# Designing a nanobody against an actinomycete cupin

Our target was a cupin from Actinomycetes, or possibly one domain of it.

Target sequence: MAETSGTGLPRILADTSVLAQTHDAAASGAVFRLTMDPRDLDANVIALPAGGTIEDHVGPDLDVLLHIVSGGGVLSTDGGDVRLSPGKLVWLPRRSRRAFAAGPDGLSYLSVHGRKPGLGLSQRPGP

Starting nanobody, numbered sequentially like the target: QVQLQESGGGSVQPGGSLTLSCAASGYTGGIFAMGWFRQAPGKENEGVAAILSNIGETTYADSVKGRFTISRDNAKDTVYLRMNSLKPEDTAIYYCASINHDFYDWEDFDYWGQGTQVTVSS

In silico complex, binder last:
């Protein structure tokens, strides 16, 4: 547990170089998320196991910046496929279509975007 | 094709308890979050509770805090909603939903179940 009570103080939140190694290796998903209030940014560290995928979807009405932390894989876009490897910065324009496929070493990345206020509610049950 | 199968709905007296479950199958990628929504007759769909699959962070609507608990199984493809101290206003069709893309916000759930009826009446 790495919680601090000083929301106005600079502090270390996580070490991304080890986050993917300390989470449940069988599960895809966020292994770190900003949670302090107030904040202007949202950030997540996402980890996919070897061969894991994020299926094709349209991103939010916010630009997203990714930094590839570990592993590798493929980002599929309307403009074609992009190879991912550690150290890459990846620009995901608002409302762009994308999918991810992790390689044999898995894939982890930091994502950052502007913050939407509060919880939203999904519309409508089913199709 | 991703399928979400709810179970556990039914009729119960005020003050009673029910536990809903929802199992996901047919997915090819990860499940990043799962949640429960409900729609009462004549009302808009509203979020009830949701959970992030990996780190287990939860959120609840104010109307159910302290009465409902969301949880998930170890495989993180099944979620449960334990509903205690049920009231007539909890009567609704309850829908399971999942986020199968990057988590950005609680509002962009990708898949939805068919729903299960919960009725709370004398």
């Amino acid at each position: 547990m790495a919680e601090t009570s000083g929301t106005g103080l600079p502090r270390i939140l996580a070490d991304t170089s080890v986050l993917a190694q300390t989470h449940d290796a069988a599960a895809s998903g966020a292994v770190f998320r900003l949670t302090m209030d107030p904040r202007d940014l949202d950030a997540n560290v996402i980890a996919l196991p070897a061969g894991g995928t994020i299926e094709d979807h349209v991103g939010p009405d916010l630009d997203v910046l990714l930094h590839i932390v570990s592993g590798g894989g493929v980002l599929s876009t309307d403009g074609g496929d992009v190879r991912l490897s550690p150290g890459k910065l990846v620009w995901l324009p608002r409302r762009s279509r994308r999918a991810f496929a992790a390689g044999p070493d898995g894939l982890s990345y930091l994502s950052v975007h502007g913050r939407k206020p509060g919880l939203g509610l999904s519309q409508r049950p089913g199709p | 094709q991703v399928q979400l199968q709810e179970s556990g709905g039914g009729s119960v007296q005020p003050g009673g308890s029910l536990t809903l479950s929802c199992a996901a199958s047919g997915y090819t990628g990860g499940i990043f979050a799962m949640g429960w929504f409900r729609q009462a007759p004549g009302k808009e769909n509203e979020g009830v509770a949701a959970i992030l699959s990996n780190i287990g962070e939860t959120t609840y609507a104010d109307s159910v805090k302290g009465r409902f608990t969301i949880s998930r199984d170890n495989a993180k493809d099944t979620v449960y909603l334990r509903m205690n101290s049920l009231k007539p206003e909890d009567t609704a069709i309850y829908y399971c939903a999942s986020i199968n893309h990057d988590f950005y916000d609680w509002e962009d759930f990708d898949y939805w179940g068919q729903g299960t009826q919960v009725t709370v009446s004398s």

Every structure and every statement about binding here came from computation, with nothing measured in an experiment.

## CDR1, CDR3 and the target's strands

We began with Gly30Asp, Asn100Tyr and Asp102Ser, and predicted affinity fell sharply. In the starting nanobody, CDR1's Gly30 shared a backbone hydrogen bond with the target's Thr53. In CDR3, Asn100 just grazed the target's Glu55, while Asp102 hydrogen-bonded to its Tyr109. The mutant could not be placed reliably on the target, so we had no new contacts to read and no way to divide the blame.

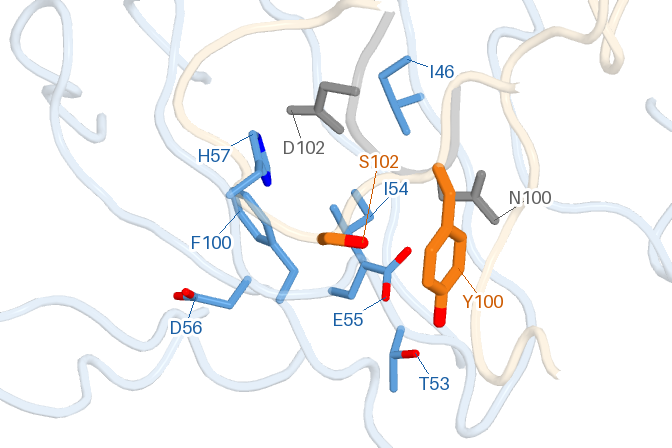
Asp102Ser and Asn100Tyr laid onto the earlier pose near the target's Ile54, Glu55 and His57, with old side chains gray, new ones orange and target residues blue. The close-ups each come from a single predicted structure, whose polar contacts are dashed; the text goes by what most predictions agree on, which may be fewer bonds.

Next came Phe32His, Thr59Val and Asp102Tyr, a much poorer predicted binder. CDR1's Phe32 had rested against the target's Ser28, Gly29, Ile46 and Ile54, whereas CDR2's Thr59 had no lasting contact. Again no dependable pose emerged. Histidine may be too polar for those isoleucines, but the nanobody's acid at 102 disappeared at the same time.

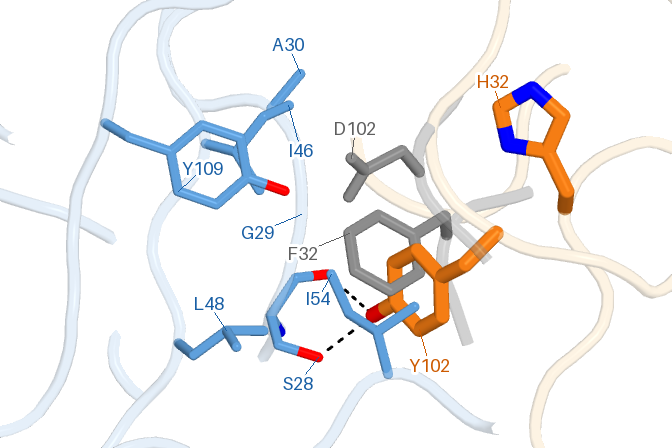
Asp102Tyr and Phe32His with the target's Ser28, Gly29, Ile46, Ile54 and Tyr109.

With Phe103Lys alone, predicted affinity decreased steeply. This CDR3 ring had lain against the target's Arg33, with its backbone hydrogen-bonded to the target's Asn44. Lysine left the binding mode unresolved. Think about the chemistry: an aromatic face suits an arginine, whereas another positive charge would probably be repelled.

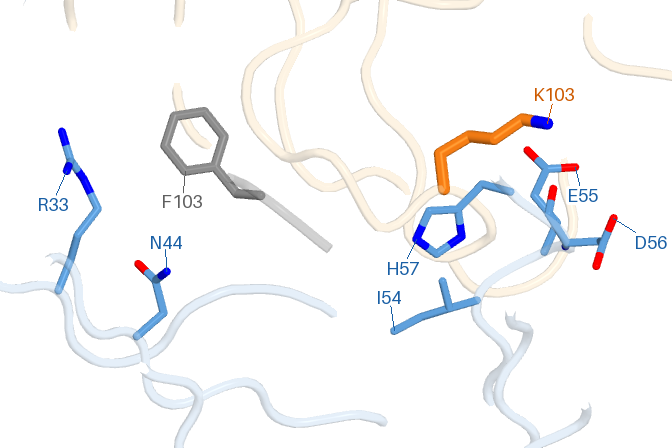
Phe103Lys laid onto the earlier pose, with the target's Arg33, Asn44 and His57.

The design combining Phe103Leu, Tyr104Arg and Tyr111Phe was predicted to bind far worse. In CDR3, Tyr104 had hydrogen-bonded to the target's His57 and touched its Pro60 and Val64, and Tyr111 had hydrogen-bonded to its Glu55. No convincing complex formed. Losing the rings at 103 and 104 or the hydroxyl at 111 could each have contributed.

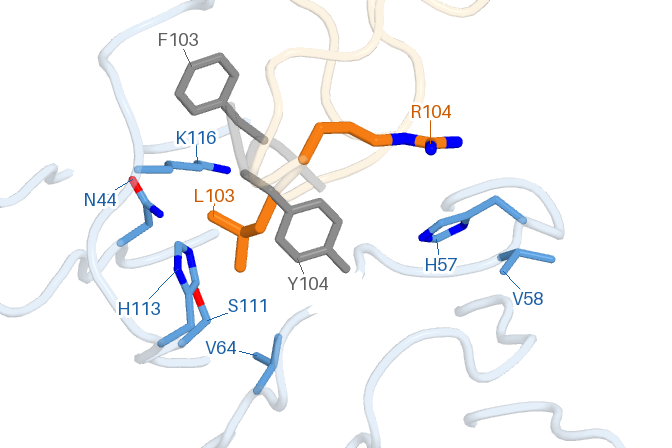
Tyr104Arg and Phe103Leu with the target's Asn44, His57, Val64 and His113.

Asp102Ile on its own was expected to be a weaker binder. Isoleucine cannot reproduce the aspartate's hydrogen bond to the target's Tyr109, and the pose became uncertain. With this mutation isolated, we could infer that a hydrophobic side chain did not replace what the acid offered, even with the target's isoleucines nearby.

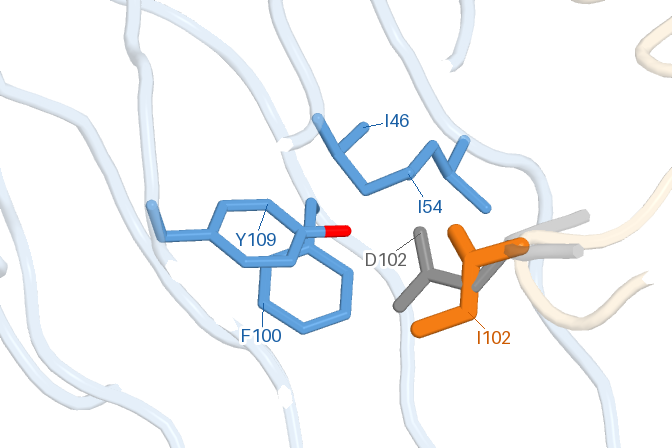
Asp102Ile with the target's Ile46, Ile54, Phe100 and Tyr109.

Asn100Thr left predicted affinity essentially unchanged. The asparagine had only brushed the target's Glu55, and threonine made no persistent contact, so little was at stake directly. Elsewhere, the nanobody's Asn54 picked up the target's Val31, while framework Lys76 lost its salt bridge to the target's Asp24. We did not keep the mutation.

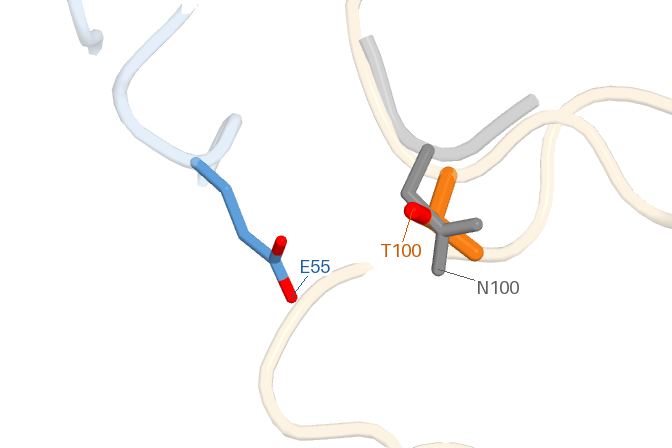
Asn100Thr with the target's Glu55.

One residue further along CDR3, His101Phe made a far poorer predicted binder. The histidine had leaned on the target's His57, and with phenylalanine there was no trustworthy pose. Both are flat rings, so perhaps histidine's smaller size or polar nitrogens mattered; that contact alone did not explain so large a loss.

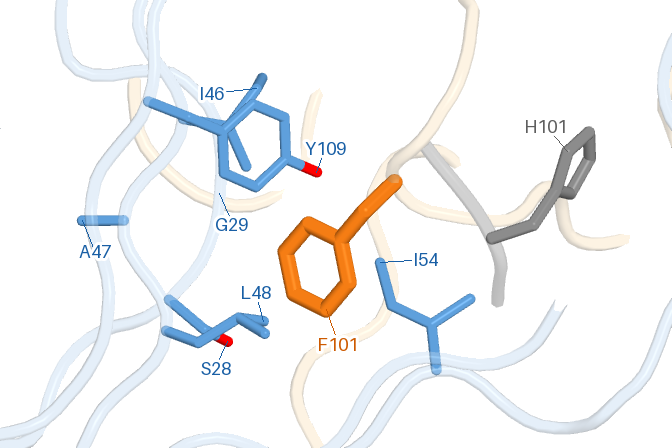
His101Phe with the target's Gly29, Ile46, Ile54 and Tyr109.

When we combined Phe103Thr, Glu107Val and Phe109Tyr, all in CDR3, predicted affinity fell a long way. Glu107 had touched the target's Gly120, and the nanobody's Phe109 had skimmed the target's Ser122. The complex no longer settled into a credible arrangement. Removing the ring at 103 was a plausible cause, though this design could not establish it.

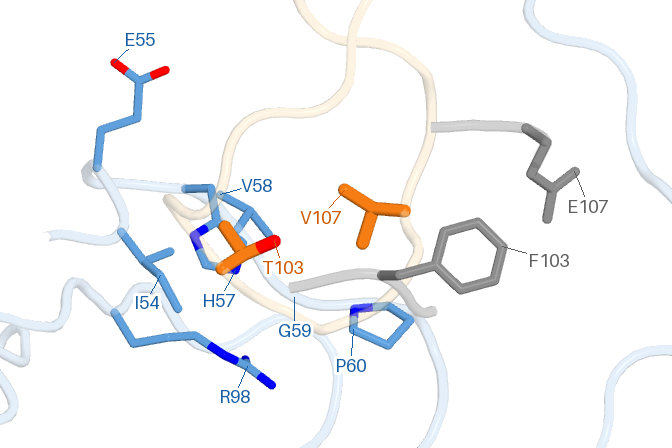
Glu107Val and Phe103Thr laid onto the earlier pose, with the target's Glu55, His57, Pro60 and Arg98.

Phe32Thr, Glu57Thr and Asp102Gly together were predicted to bind much worse. These mutations removed CDR1's ring from the target's isoleucines, CDR2's salt bridge to the target's Arg33, and CDR3's hydrogen bond to the target's Tyr109. The shorter side chains yielded no reliable pose, and the starting nanobody remained the current lead.

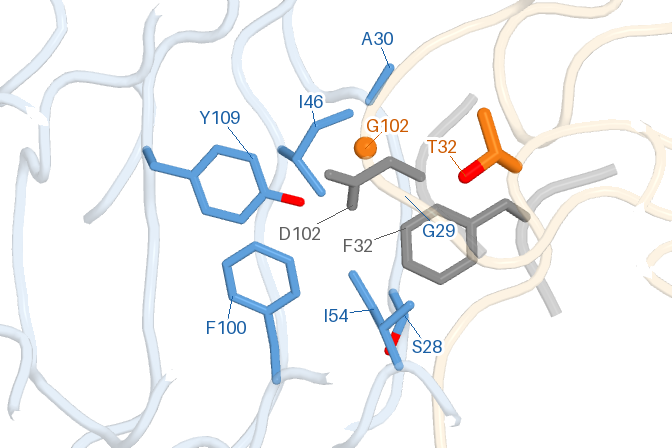
Phe32Thr and Asp102Gly with the target's Gly29, Ile46, Ile54 and Tyr109.

## CDR2 beside the target's Ala27 and Gly29

With Asn54Ser, predicted affinity increased, and this design became the current lead. The asparagine had hydrogen-bonded to the backbone of the target's Ala27 and touched its Gly29; serine kept only the Gly29 contact.

Why would giving up a hydrogen bond help? Look at CDR3. Asp102 gained contact with the target's Ile46, and Phe103 moved from the target's Arg33 to its Pro60 and Val64, while Tyr104 let go of that proline. Releasing the asparagine's hold may have allowed the loops to seat differently, giving Phe103 a hydrophobic resting place.

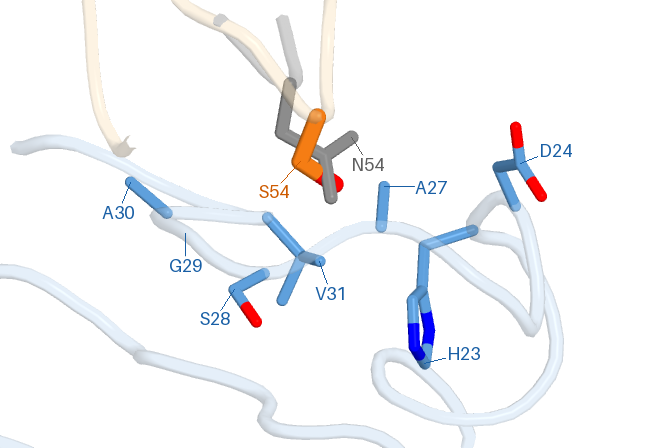
Asn54Ser with the target's Ala27, Ser28, Gly29 and Val31.

## CDR3 and its neighbouring contacts

Adding Asn100Ser to the current lead produced a design expected to be a much weaker binder. The asparagine had lightly touched the target's Ile54 and Glu55, and serine still brushed Glu55, but the whole pose shifted. The nanobody's Asp102 lost the target's Ile46, and Phe103 lost Pro60 and Val64. New contacts, including backbone hydrogen bonds to the target's Ala30 and Leu121, evidently did not compensate.

Remember that threonine had been neutral here, although in the starting nanobody. Position 100 may influence loop shape, but its own contacts did not explain the difference.

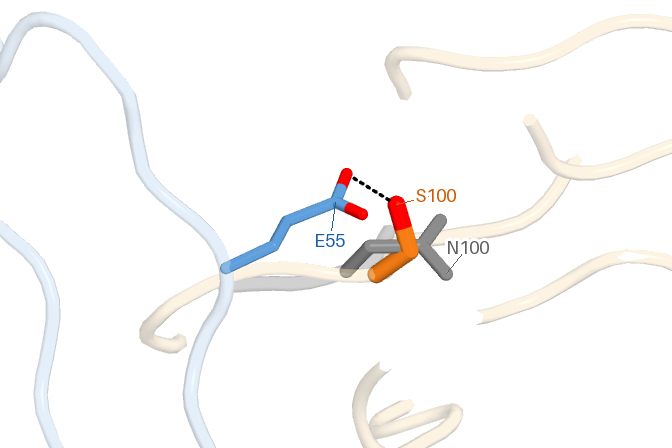
Asn100Ser with the target's Glu55.

Predicted affinity also decreased with Tyr104Phe. In the current lead, this tyrosine hydrogen-bonded to the backbone of the target's Ala30 and nestled against Ala30, Arg33 and Asn44. Phenylalanine retained just a faint touch on Asn44, and neighbouring Phe103 lost the target's Val64. Only a hydroxyl had been removed, which suggested that it held the ring in place.

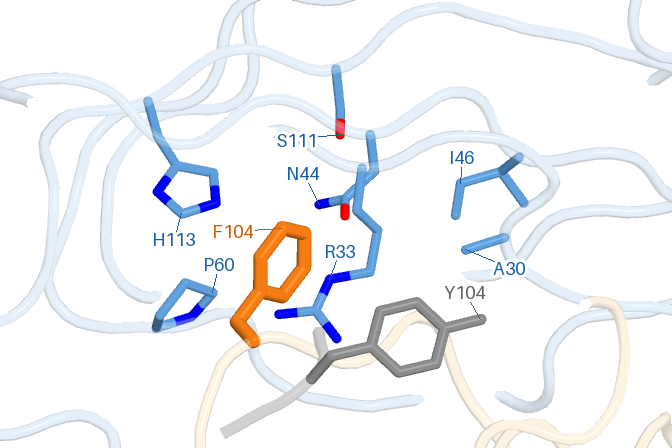
Tyr104Phe with the target's Ala30, Arg33 and Asn44.

The design carrying Ile31Val, Asp102Lys and Tyr111Ala was a far poorer predicted binder. CDR1's Ile31 had scarcely reached the target's Ser28. Asp102, however, had lain against the target's Ile46 and Ile54 while bonding to its Tyr109, and Tyr111 had bonded to its Glu55. With no dependable pose, the charge reversal and the lost tyrosine both remained suspects.

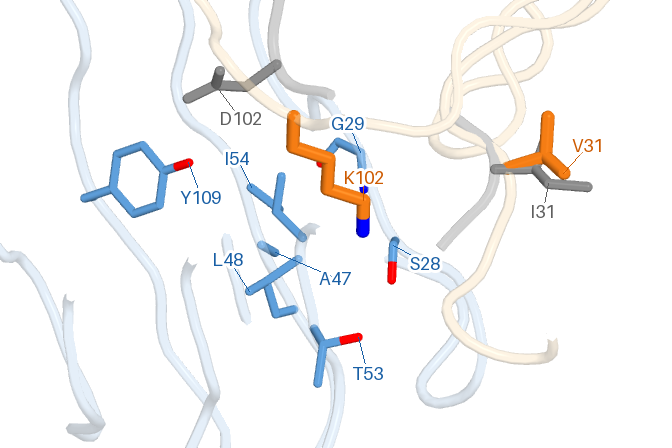
Asp102Lys and Ile31Val laid onto the earlier pose, with the target's Ser28, Ile54 and Tyr109.

For Gly30Lys, Phe103Tyr and Tyr111His, predicted affinity fell substantially. Lys30 kept the backbone bond to the target's Thr53 and added contact and a hydrogen bond with its Ser28, which the nanobody's Phe32 no longer touched. Tyr103 kept the target's Pro60 and His113 but lost Val64, and His111 still bonded to the target's Glu55. The nanobody's Ser54 and Trp106 even gained contacts. These changes did not account for the size of the drop.

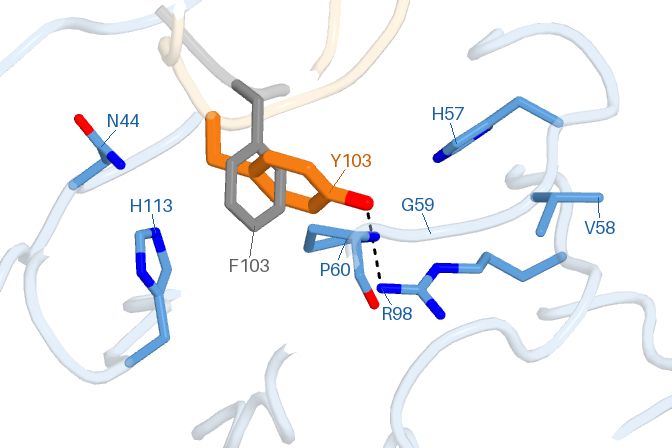
Phe103Tyr with the target's His57, Pro60, Arg98 and His113.

## CDR2 and CDR3 together

The combination of Ser54Leu, Asp102Glu and Phe103Tyr was predicted to bind better, and it became the current lead. Where serine had touched only the target's Gly29, leucine spread across His23, Asp24, Ala27, Ser28, Gly29 and Val31. Glu102 stayed against the target's Ile46 and Ile54, but the longer acid now hydrogen-bonded to its His57 instead of Tyr109. Tyr103 lay against the target's His57, Pro60 and Val64, giving up His113 and adding a hydrogen bond to Arg98.

The pose shifted too. The nanobody's Ile55 gained a backbone bond to the target's Ala30 and contact with its Phe32, and Thr59 bonded to the backbone of the target's Leu119. CDR1's Thr28 lost a hydrogen bond to the target's Glu55. Broader packing and new polar partners plausibly helped, but no mutation could take the credit alone. Notice that Phe103Tyr had just appeared in a design with the opposite outcome.

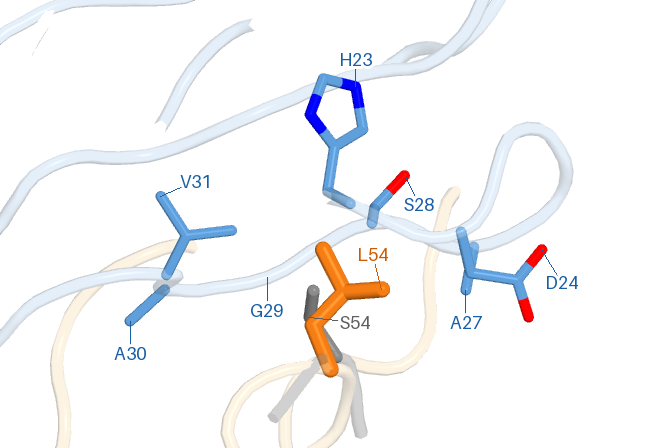
Ser54Leu with the target's His23, Asp24, Ala27, Ser28, Gly29 and Val31.

Glu57Ile, Tyr103Thr and Trp106Leu then lowered predicted affinity drastically. Glu57 had formed the salt bridge to the target's Arg33, and Tyr103 had covered the patch around its Pro60. CDR3's Trp106 had hydrogen-bonded to the backbone of the target's Leu119 and rested against Leu119 and Gln123. The mutant had no reliable placement, perhaps because a charge and both aromatic surfaces vanished together.

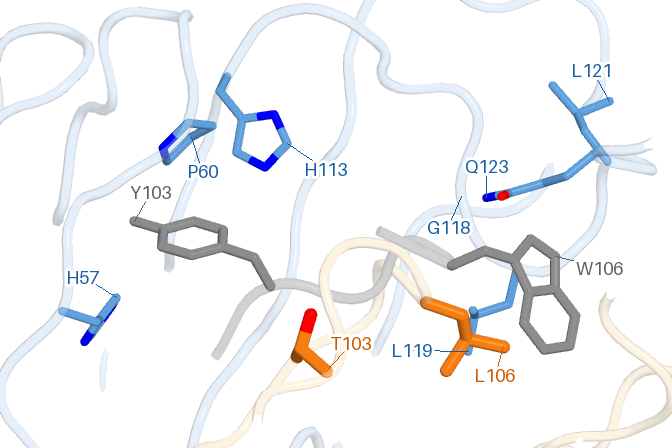
Tyr103Thr and Trp106Leu laid onto the earlier pose, with the target's His57, Pro60, Leu119 and Gln123.

With Leu54Phe, Ile55Val and Glu102Trp, the nanobody was expected to be a far weaker binder. Leu54 had fitted along the target's loop leading to Val31, Ile55 had lain against its Val31, Phe32 and Arg33, and Glu102 had bonded to its His57. No clear pose survived. The bulky rings may have crowded the interface, though the lost acid or the shorter valine could also have mattered.

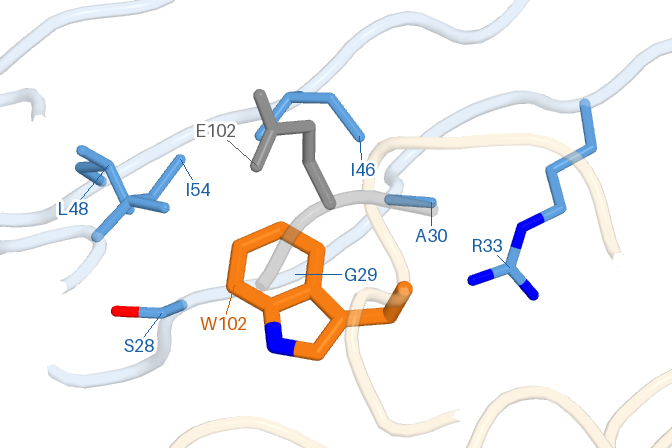
Glu102Trp with the target's Gly29, Arg33, Ile46 and Ile54.

## What this cupin wants from a binder

The best design overall carried Asn54Leu, reached by way of serine, together with Asp102Glu and Phe103Tyr. It was a far better predicted binder than the starting nanobody, and its interface was modelled with confidence.

Its sequence: QVQLQESGGGSVQPGGSLTLSCAASGYTGGIFAMGWFRQAPGKENEGVAAILSLIGETTYADSVKGRFTISRDNAKDTVYLRMNSLKPEDTAIYYCASINHEYYDWEDFDYWGQGTQVTVSS

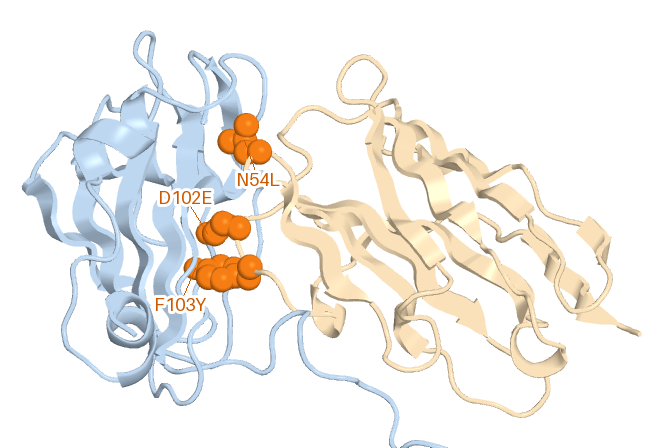
The whole final complex, with the target pale blue, the nanobody pale orange and side chains that differ from the start shown as orange spheres.

So what should you take away? In CDR3, the predictions favored histidine at 101 against the target's His57, and an acid at 102 that could lie along the target's Ile46 and Ile54 while finding a hydrogen-bond partner. They favored an aromatic ring at 103 over the target's Pro60 and Val64, and tyrosine, with its hydroxyl, at 104 beside the target's Ala30.

In CDR2, they favored serine over asparagine at 54, and then leucine in the company of Glu102 and Tyr103. The best model also used the nanobody's Phe32 on the target's isoleucines, Ile55 along its Val31 strand, Trp106 on its Leu119 and Tyr111 at its Glu55. Acids at nanobody positions 46, 57 and 105 met the target's Arg124, Arg33 and Lys116, respectively. None of these positions was tested alone.

The clearest things to avoid, according to the predictions, were serine at 100, phenylalanine at 101 or 104, isoleucine at 102 and lysine at 103. More broadly, they favored keeping CDR3's rings and its acid at 102, since every design that lost that acid, or the ring at 103, was predicted to bind worse.